# Reading a minibinder's interface with a B box-type protein

The target, a B box-type domain-containing protein from the Asgard group: MYHVAASSCEICGEDEMHLVSCKMCGAYVCPQCVTHDTQLCLNCVEARCQICGEYLASRACNICGRLVCEDHGMKVDESTICDYCRKREA

The starting design, a 79-residue minibinder: PPSFDVEERFKIMRNLINDLKALYDKIKDKKILQMIDIAFESFERLSDKYKKGEMDEEDKKEMRKLFVQLIPILKIINQ

This is the structural model for those sequences.
């Protein structure tokens, strides 16, 4: 299904004829809101795992607040502890 | 690889929302708490639409915007 009114950049809201798809999250963004080299939207640059950088973060460390993916955060009861904080306690 | 899988996005959002709930009681800034409350309500509304198969393209955009709203909150808490 195509969308007739969906030509707006999802980050800045400007109407744009040439939106680029973010390789990490799929958002349609203008060229000003995407990296040249990795084709990541500015939100994904901020929201990617702060340990590996390869995936969107899916957890936030309850000790230091790092955004981490499922591979770099351990769930302890109701808390998430990132690999850096976990290794520092060892 | 298509990175706009609605199901995968909800898994990510659910995890972030749950971690934010675990941090909620540590937050003392009422303005930040109000932003978090709005995000919780938006997530519940979108989650309900997803369960009923009623998400349209505007709802998918709202889901992406909700993710954007969470990032600065989590960074503020990180400080």
């Amino acid at each position: 299904m195509y969308h007739v009114a969906a030509s707006s950049c999802e980050i800045c809201g400007e109407d744009e004829m040439h939106l680029v798809s973010c390789k990490m999250c799929g958002a349609y963004v203008c060229p000003q809101c995407v990296t040249h080299d990795t084709q990541l939207c500015l939100n994904c640059v901020e929201a990617r795992c702060q340990i590996c950088g390869e995936y969107l973060a899916s957890r936030a460390c309850n000790i230091c607040g790092r955004l981490v993916c499922e591979d770099h955060g351990m769930k302890v009861d109701e808390s998430t502890i990132c690999d850096y904080c976990r290794k520092r306690e060892a | 690889p298509p990175s706009f899988d609605v199901e995968e996005r909800f898994k990510i959002m659910r995890n972030l929302i749950n971690d934010l709930k675990a941090l909620y009681d540590k937050i003392k800034d009422k303005k930040i708490l109000q932003m978090i409350d709005i995000a919780f309500e938006s997530f519940e509304r979108l989650s309900d639409k997803y369960k009923k198969g009623e998400m349209d393209e505007e709802d998918k955009k709202e889901m992406r915007k909700l993710f954007v709203q969470l990032i600065p909150i989590l960074k503020i808490i990180n400080q």

The site spans the target's loops at K23–C25 and E54–A57, helical residues from N43 to A47, and strand residues including G26, A27, S58–C61, L67 and T80. Nothing here is measured: the structures are computed, and so is every outcome.

All mutations are in the binder. Each mutant is built on, and compared with, the best design so far, called the reference. We begin with the starting design, which has no reliable bound position.

## 1. K61N/R64M

Q: Binder K61 and R64, in helix 3, have no established partners. What would you expect K61N/R64M to do to the strength of binding, if anything?

A: Probably nothing, by prediction. With both positive charges removed, the binder's placement remains uncertain.

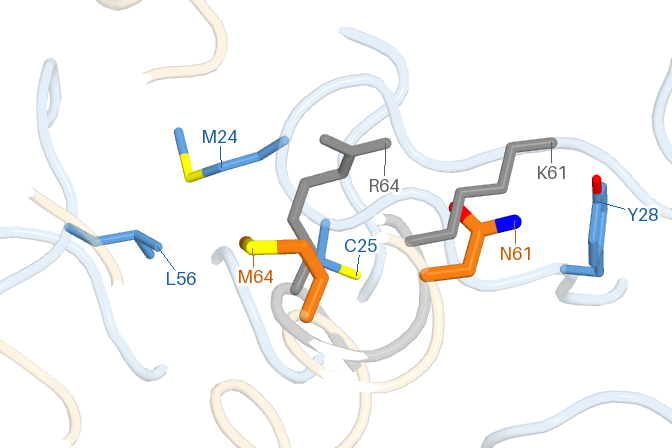
K61N/R64M near target M24, C25, Y28 and L56, with the old binder laid onto the new pose, old side chains gray, new ones orange and target residues blue. In every panel, a dashed line is a polar contact in that particular model; the text follows the consensus of the predictions, so the two can differ.

## 2. S3H

Q: Binder S3 sits in the N-terminal loop, its contacts unknown. How is predicted binding affected by S3H?

A: It isn't, really. Histidine offers a larger polar side chain, but no dependable pose emerges in which to judge it.

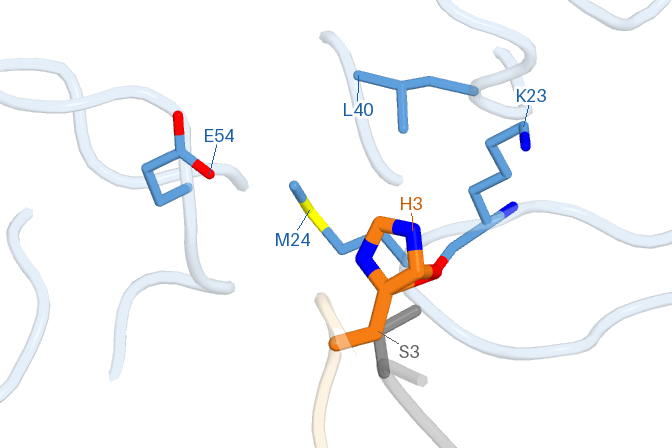
S3H near target K23, M24, L40 and E54, with the old binder laid onto the new pose.

## 3. N15G

Q: Binder N15, in helix 1, has no assigned partner. Does N15G sacrifice binding strength?

A: No, predicted strength is preserved. The side chain is gone, and the binder is still not placed with confidence.

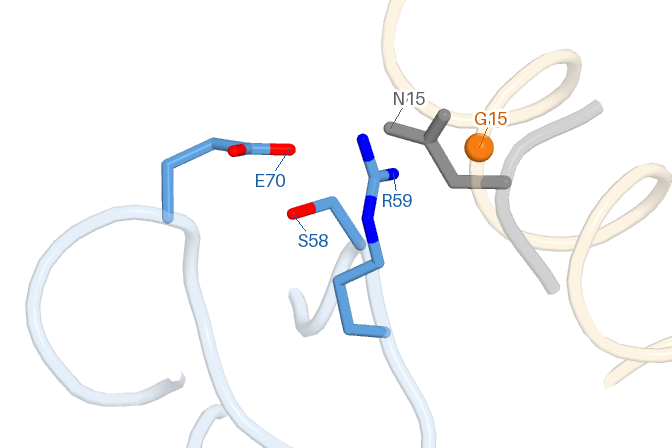
N15G with target S58, R59 and E70.

## 4. L23H

Q: Binder L23 lies further along helix 1, also without known contacts. What does L23H do to the interaction with the target?

A: Nothing notable in the prediction. Trading a hydrophobic side chain for a polar ring leaves the docking unresolved.

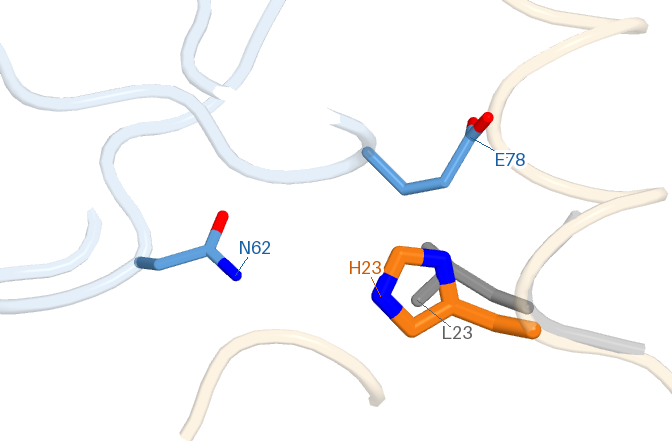
L23H near target N62 and E78, with the old binder laid onto the new pose.

## 5. D19R

Q: Binder D19, in helix 1, has no established contacts either. Is binding worse or better with D19R?

A: Worse, as modelled. The mutation reverses a charge and adds length, but neither design docks reliably, so no contact can explain the drop. We keep D19.

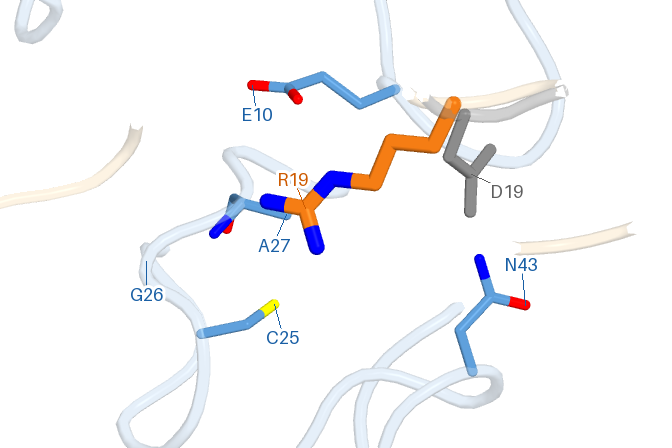
D19R near target E10, C25, G26, A27 and N43, with the old binder laid onto the new pose.

## 6. F4Y

Q: Binder F4, in the N-terminal loop, has no defined partner. What would you expect from F4Y?

A: Probably stronger binding, the prediction says, and a definite pose appears. Y4 rests against target M24 and L56, makes a backbone-to-backbone hydrogen bond with M24, and hydrogen-bonds to the backbone of L56. Tyrosine adds only a hydroxyl, so that last bond plausibly fixes the ring between the target's hydrophobic side chains. This mutant becomes the reference.

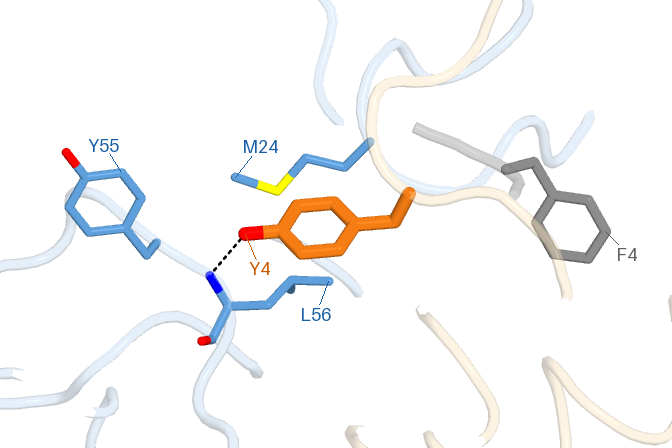
F4Y near target M24, Y55 and L56, with the old binder laid onto the new pose.

## 7. S3H/V68F

Q: Binder S3 now hydrogen-bonds to the backbone of target K23 through both its main chain and its side chain. Binder V68, in helix 3, touches target N43. How is predicted binding affected by S3H/V68F?

A: Positively. H3 keeps a hydrogen bond to the K23 backbone, though the main-chain pairing goes, and F68 spreads across target C25, N43, C44 and A47. Binder P1 gains target K23, M24 and L40, while binder P2 leaves target C25 and G26. Either the broader ring or the resettled N-terminus could be responsible, so we cannot credit one mutation. Both enter the reference.

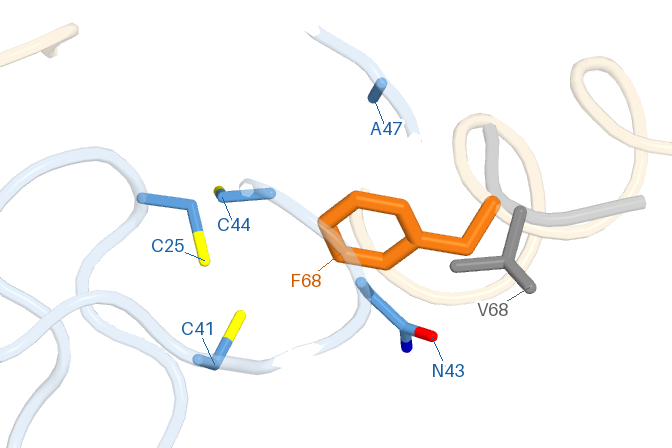
The V68F mutation with target C25, C41, N43, C44 and A47.

## 8. F68L

Q: Binder F68 covers target C25, N43, C44 and A47. Does F68L sacrifice binding strength?

A: No, computed strength is preserved, although L68 reaches only N43, as valine did. The ring's extra contacts appear dispensable, which cautions against crediting them for the previous gain. The reference keeps F68.

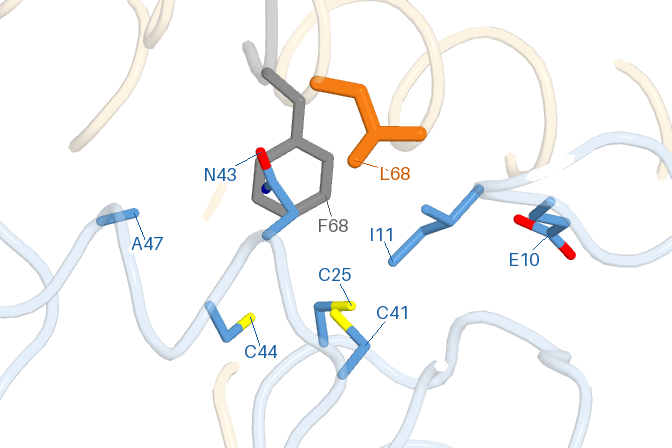
F68L with target C25, C41, N43, C44 and A47.

## 9. K61Y/R64Y

Q: Binder K61 leans on target E10. Binder R64 forms a salt bridge with E10 and lies along target C25, G26 and A27. What does K61Y/R64Y do to the interaction?

A: It loosens the predicted interaction. Y61 only grazes E10, Y64 retains just C25, and binder P1 loses target K23, M24 and L40. The salt bridge is gone, but the rigid rings may also fit poorly where flexible side chains lay. This mutant cannot separate those explanations, and we discard it.

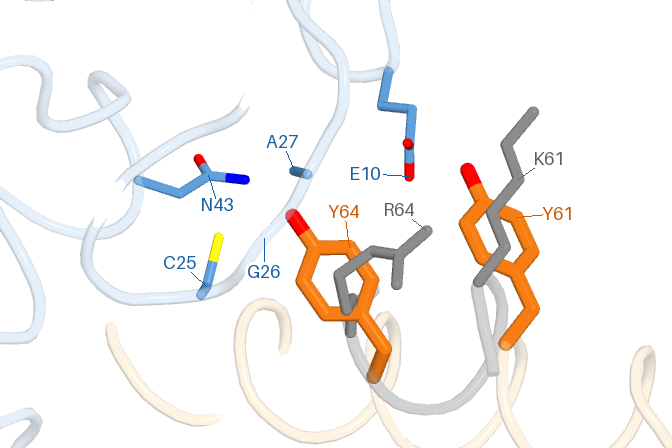
K61Y/R64Y with target E10, C25, G26, A27 and N43.

## 10. N15G

Q: In the present reference, binder N15 lies against target R59 and hydrogen-bonds to target E70. Is binding worse or better with N15G?

A: Better, by prediction. G15 merely brushes target S58 and R59, but its neighbour, binder L16, gains a backbone-to-backbone hydrogen bond with S58. Removing the side chain probably lets helix 1 approach the strand, repaying the lost bond to E70. The same mutation made no difference in mutant 3, presumably because there was no settled interface to refine. G15 joins the reference.

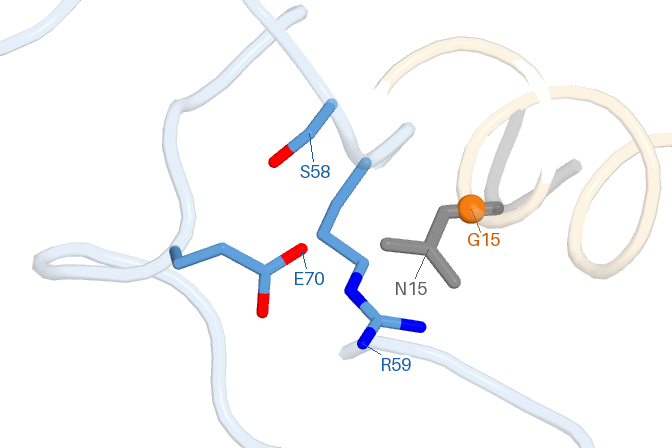
N15G with target S58, R59 and E70.

## 11. L16R

Q: Binder L16 has that backbone bond to target S58 and nestles against S58 and R59. What would you expect L16R to do to binding strength?

A: Probably weaken it, and the predicted loss is large. R16 still touches S58 and hydrogen-bonds to the backbone of target A57, but gives up the S58 backbone bond and the R59 contact. Binder D19, F67 and L74 also lose target T80, A47 and L67, respectively, while binder R9 gains target C25. A long, positive side chain beside the target's own R59 likely unsettles both contacting helices. L16 stays.

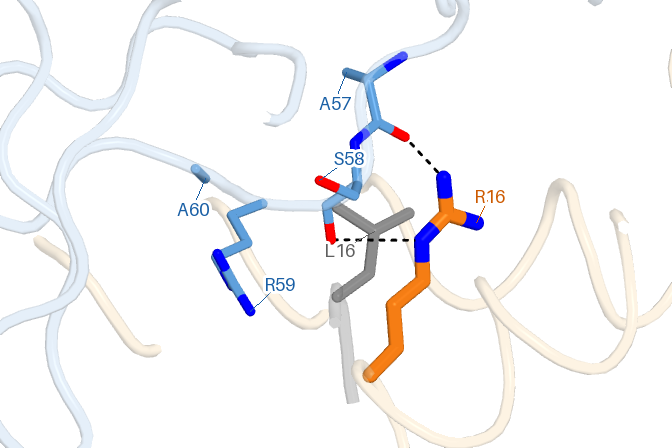
L16R with target A57, S58, R59 and A60.

## 12. I12A/L23R

Q: In helix 1, binder I12 sits against target L56 and S58, and binder L23 just skims target N62. How is predicted binding affected by I12A/L23R?

A: Negatively, by a wide margin. A12 scarcely reaches target L56, A57 and S58, while R23 hydrogen-bonds to N62 and the backbone of target A60. Binder R9 gains target C25, but binder P1 loses target K23, M24 and L40. A hollow left by the missing isoleucine is a plausible cause, though this pair alone cannot establish it. Neither mutation is kept.

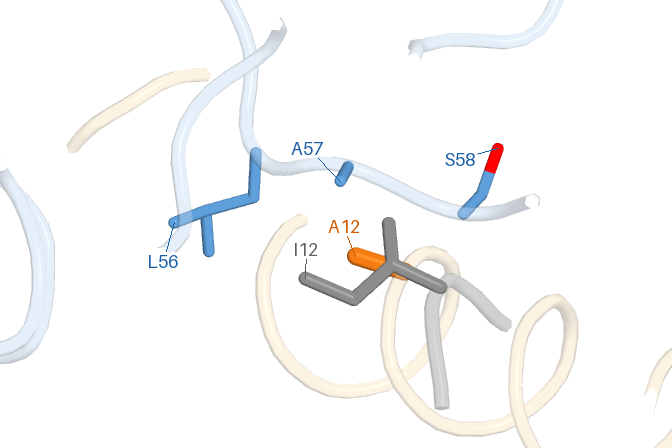
The I12A mutation with target L56, A57 and S58.

## 13. L23R

Q: Binder L23, again, has only a glancing contact with target N62. Does L23R alone sacrifice binding strength?

A: No, modelled strength is preserved. R23 hydrogen-bonds to N62 and the backbones of target A60 and C61, perhaps gaining little because water satisfies such groups just as well. That points to I12A as the main cause of the previous loss. The reference is unchanged.

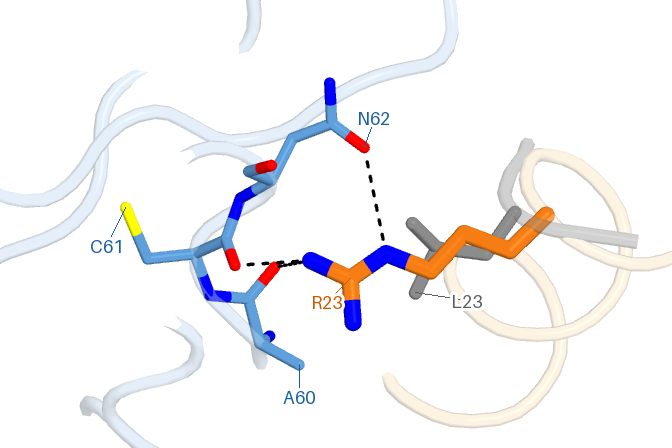
L23R with target A60, C61 and N62.

## 14. D48E

Q: Binder D48, in helix 2, has no lasting contact with the target. What does D48E do to the interaction?

A: Nothing notable; the predicted interaction holds. E48 finds no partner either, as we might expect when the charge is conserved away from the interface. We keep D48.

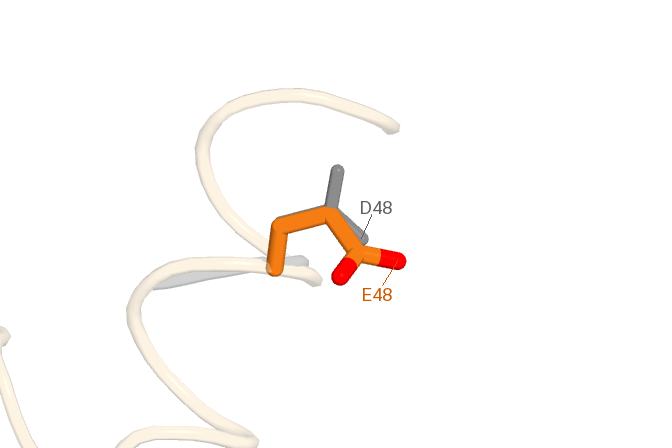
D48E, with no target residue close enough to be drawn.

## 15. N78A

Q: Binder N78, near the end of helix 3, touches target G65 and hydrogen-bonds to its backbone. Is binding worse or better with N78A?

A: Neither; the prediction is essentially unchanged. A78 still touches G65, without the hydrogen bond. That bond is probably too exposed to contribute much. N78 remains.

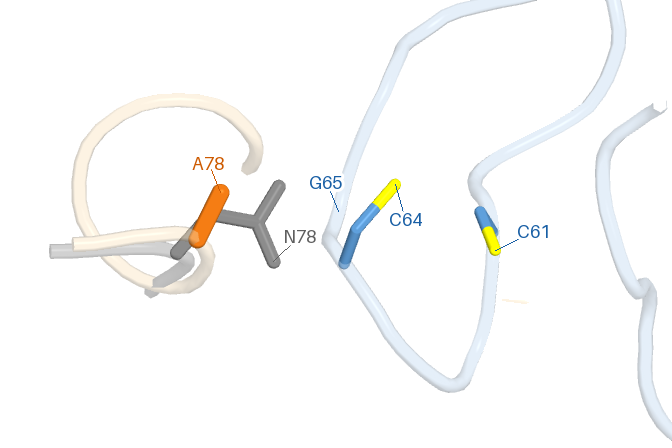
N78A with target C61, C64 and G65.

## 16. P2A

Q: Binder P2, in the N-terminal loop, rests on target M24 and Y55. What would you expect P2A to do to binding strength?

A: Probably weaken it, according to the prediction. A2 keeps Y55 but loses M24, and binder P1 loses M24 too. Proline supplies a nonpolar ring and restricts the backbone, so alanine likely leaves the loop both less snug and more mobile. We keep P2.

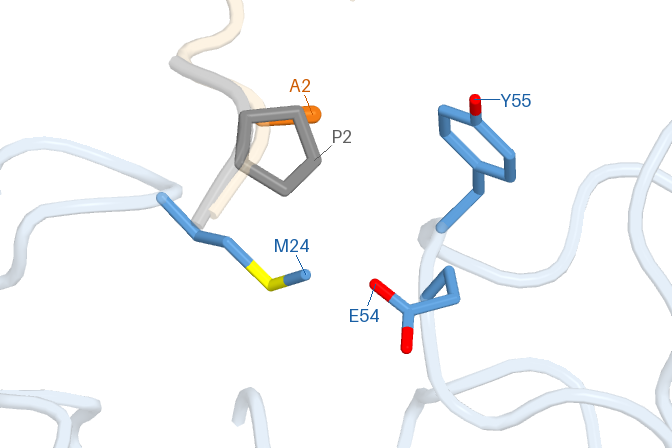
P2A with target M24, E54 and Y55.

## 17. F68Y

Q: Binder F68 now contacts target C25, N43 and C44. How is predicted binding affected by F68Y?

A: It isn't, really. Y68 keeps N43 and C44, loses C25, and gains no hydrogen bond to the target. Unlike the hydroxyl at position 4, this one apparently has nothing to engage. As leucine suggested, the position is tolerant, and F68 stays.

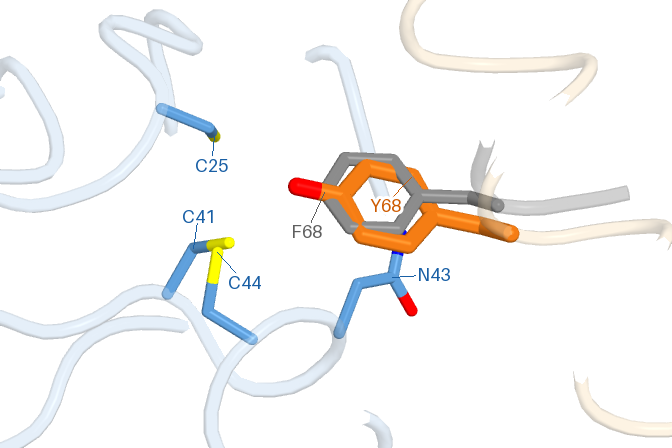
F68Y with target C25, C41, N43 and C44.

## 18. D19N

Q: Binder D19 hydrogen-bonds to target T80 and the backbone of target A60. Does D19N sacrifice binding strength?

A: Yes, predicted strength is sacrificed. N19 keeps the A60 bond but loses T80. Asparagine is nearly the same size, so the carboxylate, a charged and stronger hydrogen-bond acceptor, is probably what matters. The earlier loss with D19R is consistent with this, though it came without a reliable pose. D19 stays.

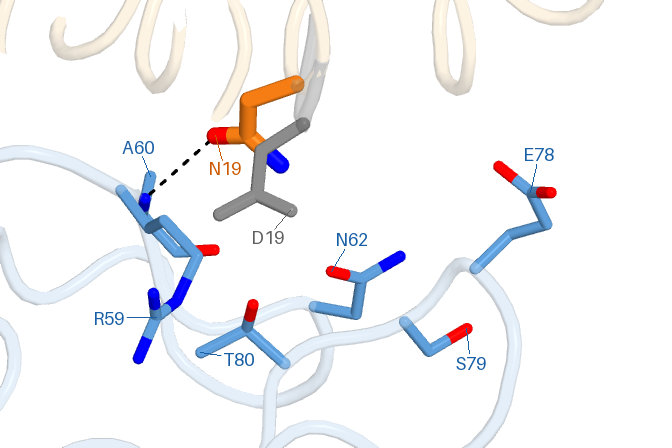
D19N with target R59, A60, N62, E78, S79 and T80.

## 19. K61A/R64S

Q: Binder K61 still touches target E10, and binder R64 still forms its salt bridge with E10 and lies along target C25 through A27. What does K61A/R64S do to the interaction?

A: Nothing notable; the computed interaction holds. Neither small residue keeps a lasting target contact, while binder R9 gains target C25. The salt bridge therefore seems dispensable, and the loss with K61Y/R64Y more likely reflects awkward bulk than missing charge. The reference stands.

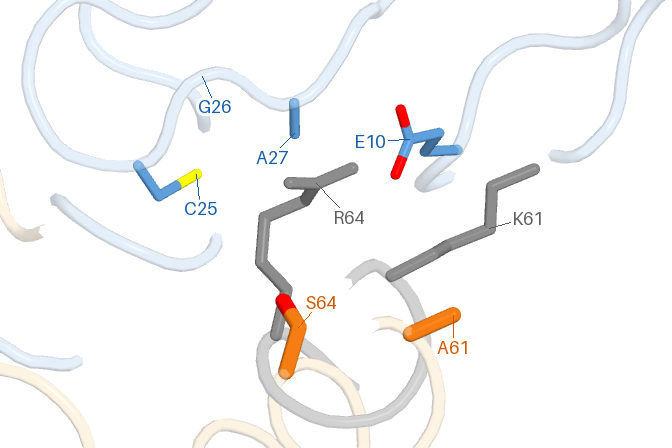
K61A/R64S with target E10, C25, G26 and A27.

## The resulting design

The best design overall carries S3H/F4Y/N15G/V68F: PPHYDVEERFKIMRGLINDLKALYDKIKDKKILQMIDIAFESFERLSDKYKKGEMDEEDKKEMRKLFFQLIPILKIINQ

It is predicted to bind far better than the starting design, with a confidently modelled interface.

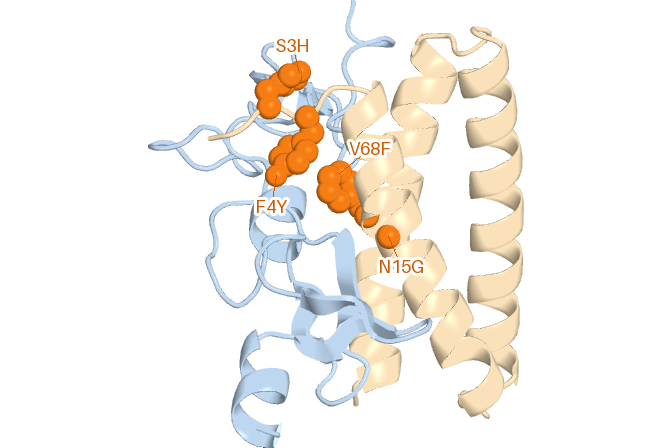
The whole final complex, with the target pale blue, the binder pale orange and side chains that differ from the start as orange spheres.

## What this target wants from a binder

The predictions favor an N-terminal loop fitted around target M24. Binder Y4 anchors it, with its ring against target M24 and L56 and a hydrogen bond to the L56 backbone. Proline suits position 2, and binder P1 loses its hold on M24 in several of the mutants predicted to be weaker.

Along helix 1, they favor a close fit to the target from L56 to A60. That means hydrophobic bulk at binder I12, judging indirectly, glycine at 15 to make room, leucine at 16, and aspartate at 19 to engage target A60 and T80.

In helix 3, binder F67, I71 and L74 cover target A47, L56 and L67, and binder K75 forms a salt bridge with target E46, but these positions are untested. Position 68 accepts phenylalanine, leucine or tyrosine. The salt bridge to target E10 and extra hydrogen bonds from binder positions 23 and 78 appear optional.

The changes to avoid, on these predictions, are arginine at 16, shrinking I12, removing the carboxylate at 19, alanine at 2, and paired tyrosines at 61 and 64.